Biochemist: The target is Arabidopsis thaliana EXORDIUM-like 6 (EXL6): REPPSQIPNGTLDLSLLWYGQFTPTQKERVHDFIESLNFDAKEGLDPKVSAWWKVVESYQERFEVKDIYRQKKSNRTVAPRIKVKVVRSYVDEKMKYGKELTMGNGEKLVETAIGNMSKVVPVVLLSAQVRAHGVGFCDGTCQHNALAKIKGQKEPRRYIMVSNPEVECPGECAWPFHTADKGPRGMTYQPASGEVGADALVIQLATGLADLATNPDLTKSLFKSETTPYNDDVKKNHESSSMYIVDPATKCTRVFGSGAFPGFTGRIRVDPITGGAFNSHGINHLKFLIPSIWDPKTKSCWTPM

The starting design is a 100-residue minibinder: SPEERAELKLYNLREEIYYLEMMIKYLEELVREAEELGDPELIKFAERILEPLEKLIKELEEALKELKKGDPEVEEAKEKLEELKKRIEELRKKLEELKE

A model of the two together, with the target as the first chain:
């Protein structure tokens, strides 16, 4: 029942593959966000990116235990920390497989990101001019958590592929930094980094990392849902509601603060000097806008504020 | 240090007040558009946004009361928040009129 976890105890090693051309800001933003997941210093501004990551880590407790351990006066158990590290960063500016990626070419990029490393999670980041086919980008998905069969390996490998949120469907994948494509248009904001493609990339990467960490085999989502996450209220006449399984961060798509609903981020902050929107703080006083994640203890999307 | 925590709290409150001001400006434009078009869906959308902002004002007022009275920056923030509160009250009145 328990497939082998590809997430090492206490550490999540990422191998980043940058497919296409990225700005220095995009690269720095992703690295700074990843370091901010580990940043739990007592001083510094709240709310922290790491507080959000602690909700992700709490899923390791196999939450919602339906047993009597509570009655036995258990003094347990603090969820282990998951330290996130970038152990390799590979850049393919020449786009070996061109601008139009097939599913097969995408999996070859995953193989490249893995290289000869036995315990990494490959993350393929697609630049503005790249379109990936067959993964549902711009059709309800802005990041893709999947398994790939790797040549010479018996077990499939986990990977994350992150779409280009700046060009390919920015109204879906770069909101709230771009007007929404569906539903109420709502308020839009400036990215804290100054680049839509950098801050929106962090949003999609954060979703992918959280979903991977909370559902490591991708087939055992911890939730059932009768609806998709946060669609506009434009009627979708489902003749019958059906239960389907969603991952915890995907369940809270487009929720950034308390009180969110389609067209409204919820409560967030705006830097009065830069105009940048954010809801959390990371390393070096950096400000990030990160998505929510479902908190099973409160049965709601956990928001930084 | 208590002084450092108070400075950080004020800093965070100013960022939330600025967010509130941006949302109020957005709502003022949205309500104006809803009135011109007579669009009940825009009225409903504006009302849904207004409710959490009304809650935020109350929270910010309480948070500012906990800061040092007489501090020029705290008093400036209180004055700004009072201005925003009046604008929100006017938006609420306008939305109620438009629902008629």
């Amino acid at each position: 029942r328990e497939p082998p976890s590809q997430i090492p105890n206490g550490t999540l090693d990422l191998s980043l593959l940058w497919y296409g051309q990225f700005t220095p800001t995009q690269k720095e933003r992703v690295h700074d966000f990843i370091e901010s997941l580990n940043f739990d210093a007592k001083e510094g501004l709240d709310p922290k990116v790491s507080a959000w990551w602690k909700v992700v880590e709490s899923y390791q407790e196999r939450f919602e235990v339906k047993d009597i351990y509570r009655q036995k006066k258990s003094n347990r158990t603090v969820a282990p920390r998951i330290k996130v590290k970038v152990v390799r960063s590979y850049v393919d500016e020449k786009m070996k497989y061109g601008k139009e990626l097939t599913m097969g070419n995408g999996e070859k990029l995953v193989e490249t990101a893995i290289g000869n490393m036995s315990k990494v999670v490959p993350v393929v980041l697609l630049s503005a001019q790249v379109r990936a086919h067959g993964v549902g980008f711009c059709d309800g998905t802005c990041q893709h958590n999947a398994l790939a069969k790797i040549k010479g390996q018996k077990e499939p490998r986990r990977y994350i592929m992150v779409s280009n949120p700046e060009v390919e469907c920015p109204g879906e994948c770069a909101w709230p930094f771009h007007t929404a494509d569906k539903g109420p248009r709502g308020m839009t904001y400036q990215p804290a980094s100054g680049e839509v493609g950098a801050d929106a990339l962090v949003i999609q990467l954060a979703t992918g990392l959280a979903d991977l960490a909370t559902n490591p085999d991708l087939t055992k989502s911890l939730f059932k849902s009768e609806t998709t996450p946060y669609n506009d209220d434009v009627k979708k006449n489902h003749e019958s509601s059906s239960m389907y399984i969603v991952d915890p961060a995907t369940k809270c798509t487009r929720v950034f603060g308390s009180g969110a609903f389609p067209g409204f981020t919820g409560r967030i902050r705006v830097d009065p000097i830069t105009g940048g929107a954010f809801n959390s703080h990371g390393i070096n006083h950096l400000k990030f806008l990160i998505p929510s994640i479902w908190d099973p203890k409160t049965k709601s999307c956990w928001t930084p504020m | 240090s208590p002084e450092e925590r108070a400075e950080l709290k004020l800093y965070n409150l100013r960022e939330e007040i600025y967010y509130l001001e941006m949302m109020i400006k957005y709502l003022e434009e949205l309500v104006r558009e809803a009135e011109e078009l007579g669009d009940p869906e825009l009225i409903k959308f504006a009302e849904r946004i207004l409710e959490p902002l009304e809650k935020l004002i109350k929270e910010l007022e309480e948070a500012l009361k906990e800061l040092k009275k007489g501090d020029p920056e705290v008093e400036e923030a209180k004055e700004k928040l009072e201005e925003l509160k009046k604008r929100i009250e006017e938006l609420r009145k306008k939305l109620e009129e438009l629902k008629e």

How does it sit?

Structural biologist: Every structure and outcome here is computed, with no binding measurements behind it. The binder's first helix lies along target residues R267 to P272 and reaches M187 and Y189. Its second helix covers the target loop bearing F261 and F264.

Biochemist: What does M22W do?

Structural biologist: M22, on the first helix, touches target M187 and V270. With tryptophan, predicted affinity is about the same, so the start remains the current lead. The ring keeps target V270 and trades M187 for Y189, suggesting room for another hydrophobic shape.

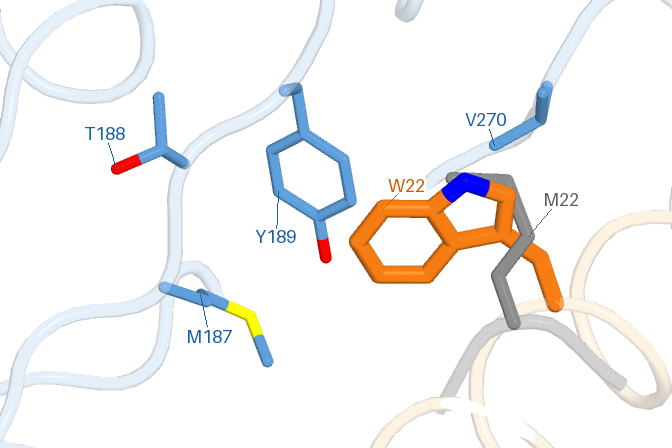
M22W beside target M187, Y189 and V270, with the old side chain gray, the new one orange and target residues blue. Only one of the repeated predictions is pictured each time, with dashes for its possible hydrogen bonds; the text follows the consensus of the predictions, so the two can differ.

Biochemist: And E15W?

Structural biologist: E15 rests against target R269 and F278, forms a salt bridge with K287 and shares a backbone hydrogen bond with V270, though it sits near the like-charged D271. Predicted affinity falls sharply. The binder adopts a different pose, with W15 against target G183, P184, D232 and D233. The bulky indole may not fit the original site.

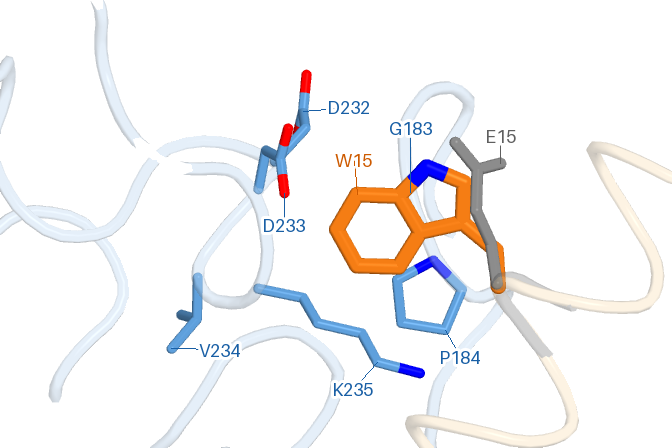
E15W near target G183, P184, D232 and D233, with the earlier binder overlaid.

Biochemist: What about M22E?

Structural biologist: This puts a charge where methionine meets target M187 and V270. Predicted affinity is far lower, and no reliable pose emerges. Burying a carboxylate against those nonpolar side chains is probably costly.

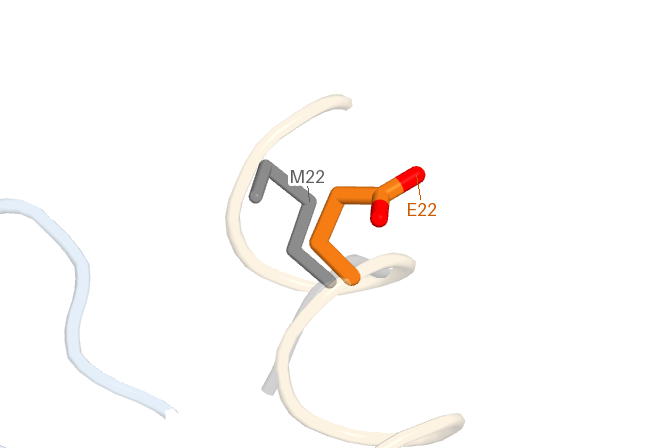
M22E, with the earlier binder overlaid.

Biochemist: And M22L?

Structural biologist: When leucine replaces that methionine, predicted affinity rises, and this design becomes the current lead. L22 touches only target V270, and binder I49 loses target F264, so the contacts don't explain the gain. Perhaps leucine, being less flexible, costs less to hold in place.

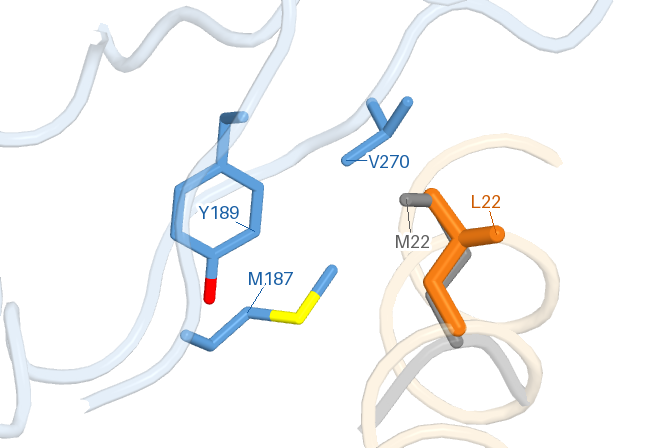
M22L beside target M187, Y189 and V270.

Biochemist: What happens next door with M23I?

Structural biologist: M23 lies against target M187 and F264. The substitution brings a large fall in predicted affinity. The binder docks differently, with I23 on target P184 and F261. Isoleucine branches close to the backbone and may lack the reach that the original pose needs.

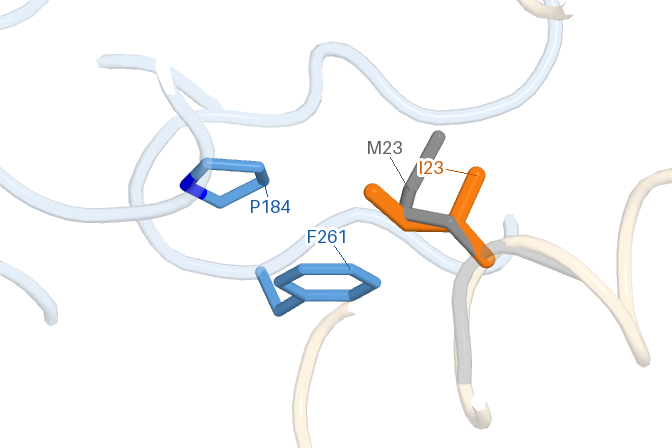
M23I near target P184 and F261, with the earlier binder overlaid.

Biochemist: How does N12W fare?

Structural biologist: N12 leans on target R269 and hydrogen-bonds to it. Predicted affinity is much lower with tryptophan. The binder's placement is uncertain, so I can only infer that this polar site has trouble accepting a large ring.

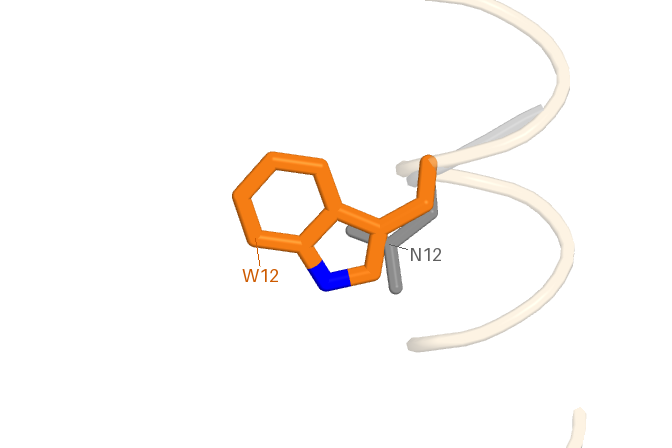
N12W, superimposed on the earlier binder.

Biochemist: And Y18R?

Structural biologist: Y18 covers target V270, D271 and P272. Predicted affinity falls steeply, leaving no dependable pose. Although arginine could in principle pair with target D271, nonpolar contact with the valine and proline probably matters more.

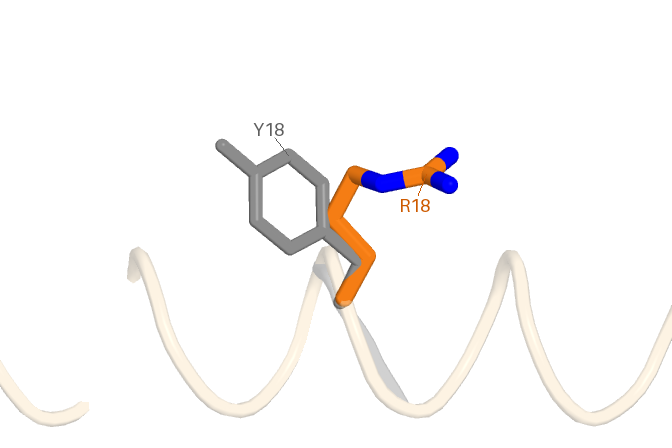
Y18R, with the earlier binder overlaid.

Biochemist: What about I49R, on the second helix?

Structural biologist: In the current lead, I49 touches target F261. With arginine, predicted affinity is far lower, and the binder cannot be placed with confidence. A charge likely disrupts the hydrophobic packing against that loop.

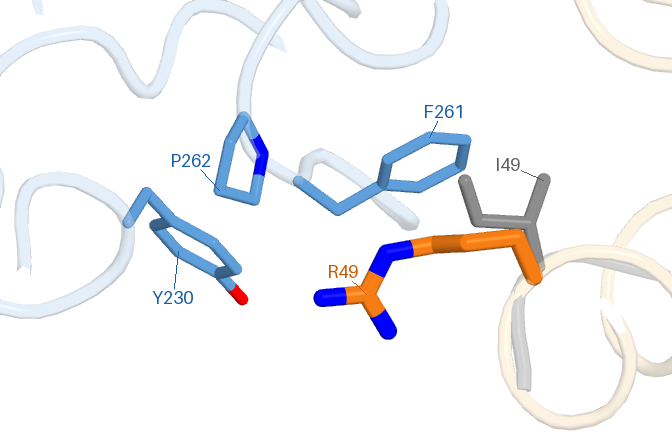
I49R near target Y230, F261 and P262, with the earlier binder overlaid.

Biochemist: What does N12Q do?

Structural biologist: It lengthens the amide side chain that hydrogen-bonds to target R269. Predicted affinity is higher, so N12Q joins M22L in the current lead. Q12 still rests on target R269, but its hydrogen bond now goes to the backbone of target D46. The extra methylene plausibly supplies reach without tryptophan's bulk.

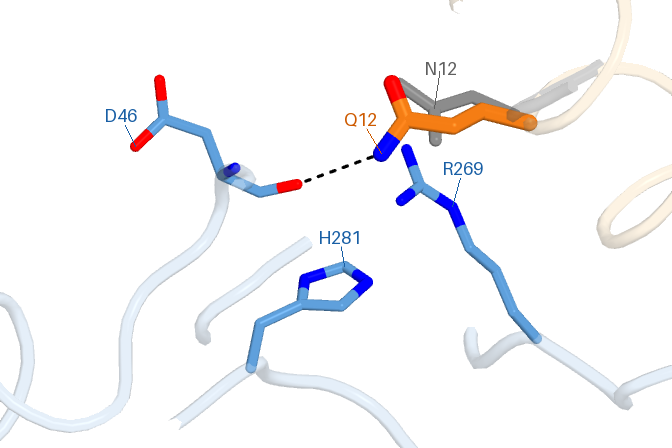
N12Q beside target D46, R269 and H281.

Biochemist: And M23I together with P52L?

Structural biologist: M23 contacts target M187 and F264, and binder P52 also meets F264. Predicted affinity falls a long way. In an altered pose, I23 touches target P184, M187, F261 and F264, while L52 meets M187. M23I also shifts the pose alone, making it the likely culprit, though leucine's share is unknown.

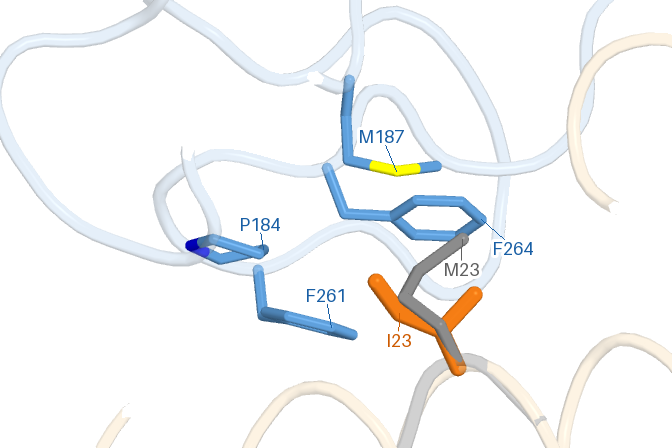
M23I near target P184, M187, F261 and F264, with the earlier binder overlaid.

Biochemist: How about Y18I with P52I?

Structural biologist: Y18 sits over the target's V270 to P272 stretch, and P52 against target F264. Predicted affinity is lower for this pair. I18 holds target V270 and P272, and I52 spreads across target G259, F261, F264 and R267. However, binder E15 loses its backbone hydrogen bond to target V270, and binder E16 its salt bridge to target R267. Those losses may outweigh the added packing, but neither substitution can be singled out.

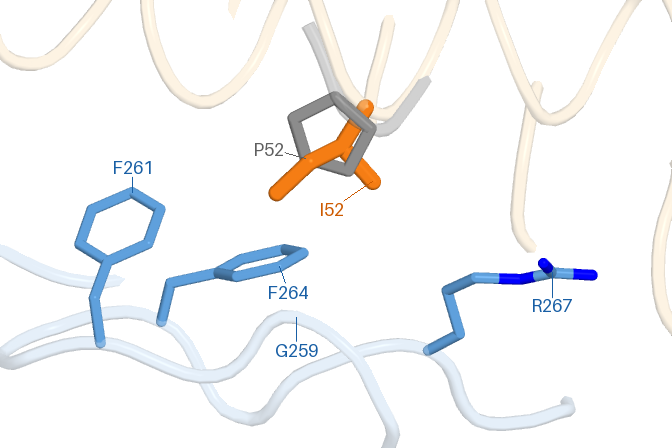
P52I beside target G259, F261, F264 and R267.

Biochemist: And Y19F with P52F?

Structural biologist: Y19 nestles against target Y189 and R267 through V270, hydrogen-bonding to the backbone of G266, while P52 touches target F264. Predicted affinity rises slightly, and both substitutions enter the current lead. F19 gives up the hydrogen bond but adds target F264, and F52 reaches target G259, F264 and R267. Binder L22 also picks up target M187. Aromatic packing around F264 may account for the small gain, which belongs to the pair.

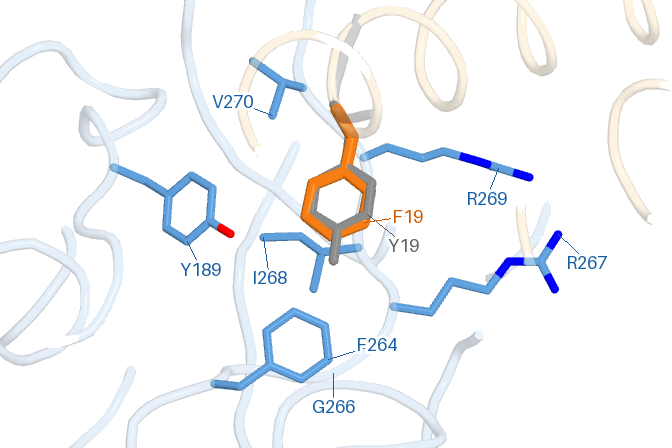
Y19F among target Y189, F264 and G266 through V270.

Biochemist: What do Y11T and E15Y do together?

Structural biologist: Both original residues engage target K287, Y11 through a hydrogen bond and E15 through a salt bridge. Predicted affinity hardly moves, so the current lead stands. T11 touches target L45. Y15 keeps the backbone bond to target V270 and lies against R269 through P272, F278 and K287. Broader packing may offset the lost polar contacts, so this site can apparently take a ring smaller than tryptophan's, at least alongside T11.

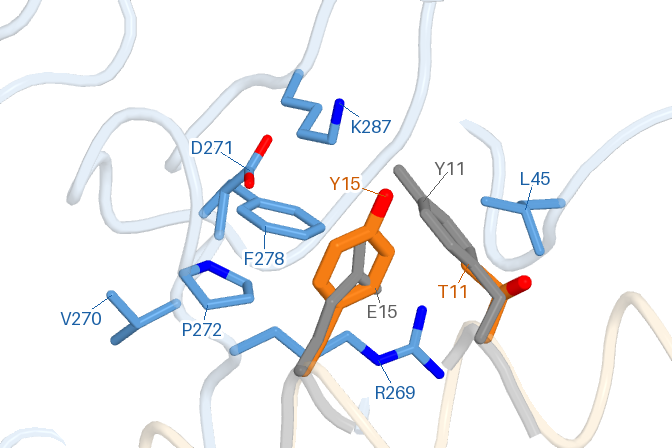
E15Y and Y11T with target L45, R269 through P272, F278 and K287.

Biochemist: And E16G with Y18L?

Structural biologist: E16 forms salt bridges with target R267 and R269 and touches M305, while Y18 covers target V270 and P272. Predicted affinity is essentially unchanged, and neither substitution is kept. G16 only grazes target R269, while L18 preserves the tyrosine's contacts. Binder E15 gains a salt bridge to target R269, which may compensate.

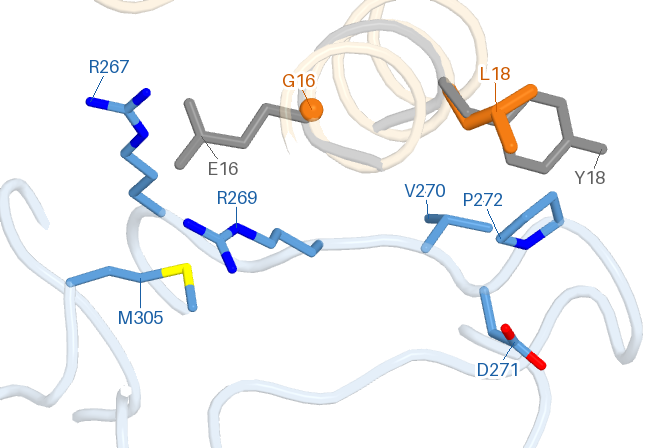
Y18L and E16G with target R267, R269 through P272, and M305.

Biochemist: Which design ranks highest overall?

Structural biologist: The one carrying N12Q, Y19F, M22L and P52F. Its predicted affinity is far higher than the start's, and its interface is modelled with confidence.

Its sequence is: SPEERAELKLYQLREEIYFLELMIKYLEELVREAEELGDPELIKFAERILEFLEKLIKELEEALKELKKGDPEVEEAKEKLEELKKRIEELRKKLEELKE

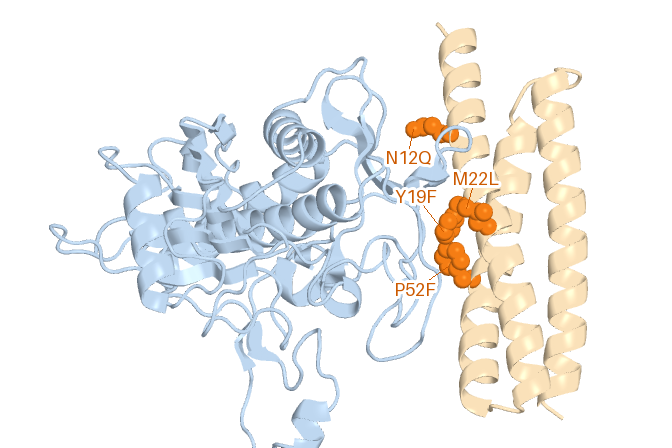
The whole complex, with the target pale blue, the binder pale orange and side chains that differ from the start as orange spheres.

Biochemist: So what does this target want from a binder?

Structural biologist: The predictions favor a hydrophobic center: leucine at binder position 22 against target V270, methionine at 23 against target M187 and F264, and isoleucine at 49 on target F261. Phenylalanines at 19 and 52, both meeting target F264, are slightly favored as a pair. Position 18 seems to need nonpolar surface for target V270 and P272.

Around that center, they favor glutamine at 12, reaching the backbone of target D46, and an intact backbone hydrogen bond from position 15 to target V270. Glutamates at 15 and 16 complement target K287, R267 and R269, though each is replaceable within a paired substitution. They argue against glutamate at 22, arginine at 18 or 49, tryptophan at 12 or 15, and isoleucine at 23.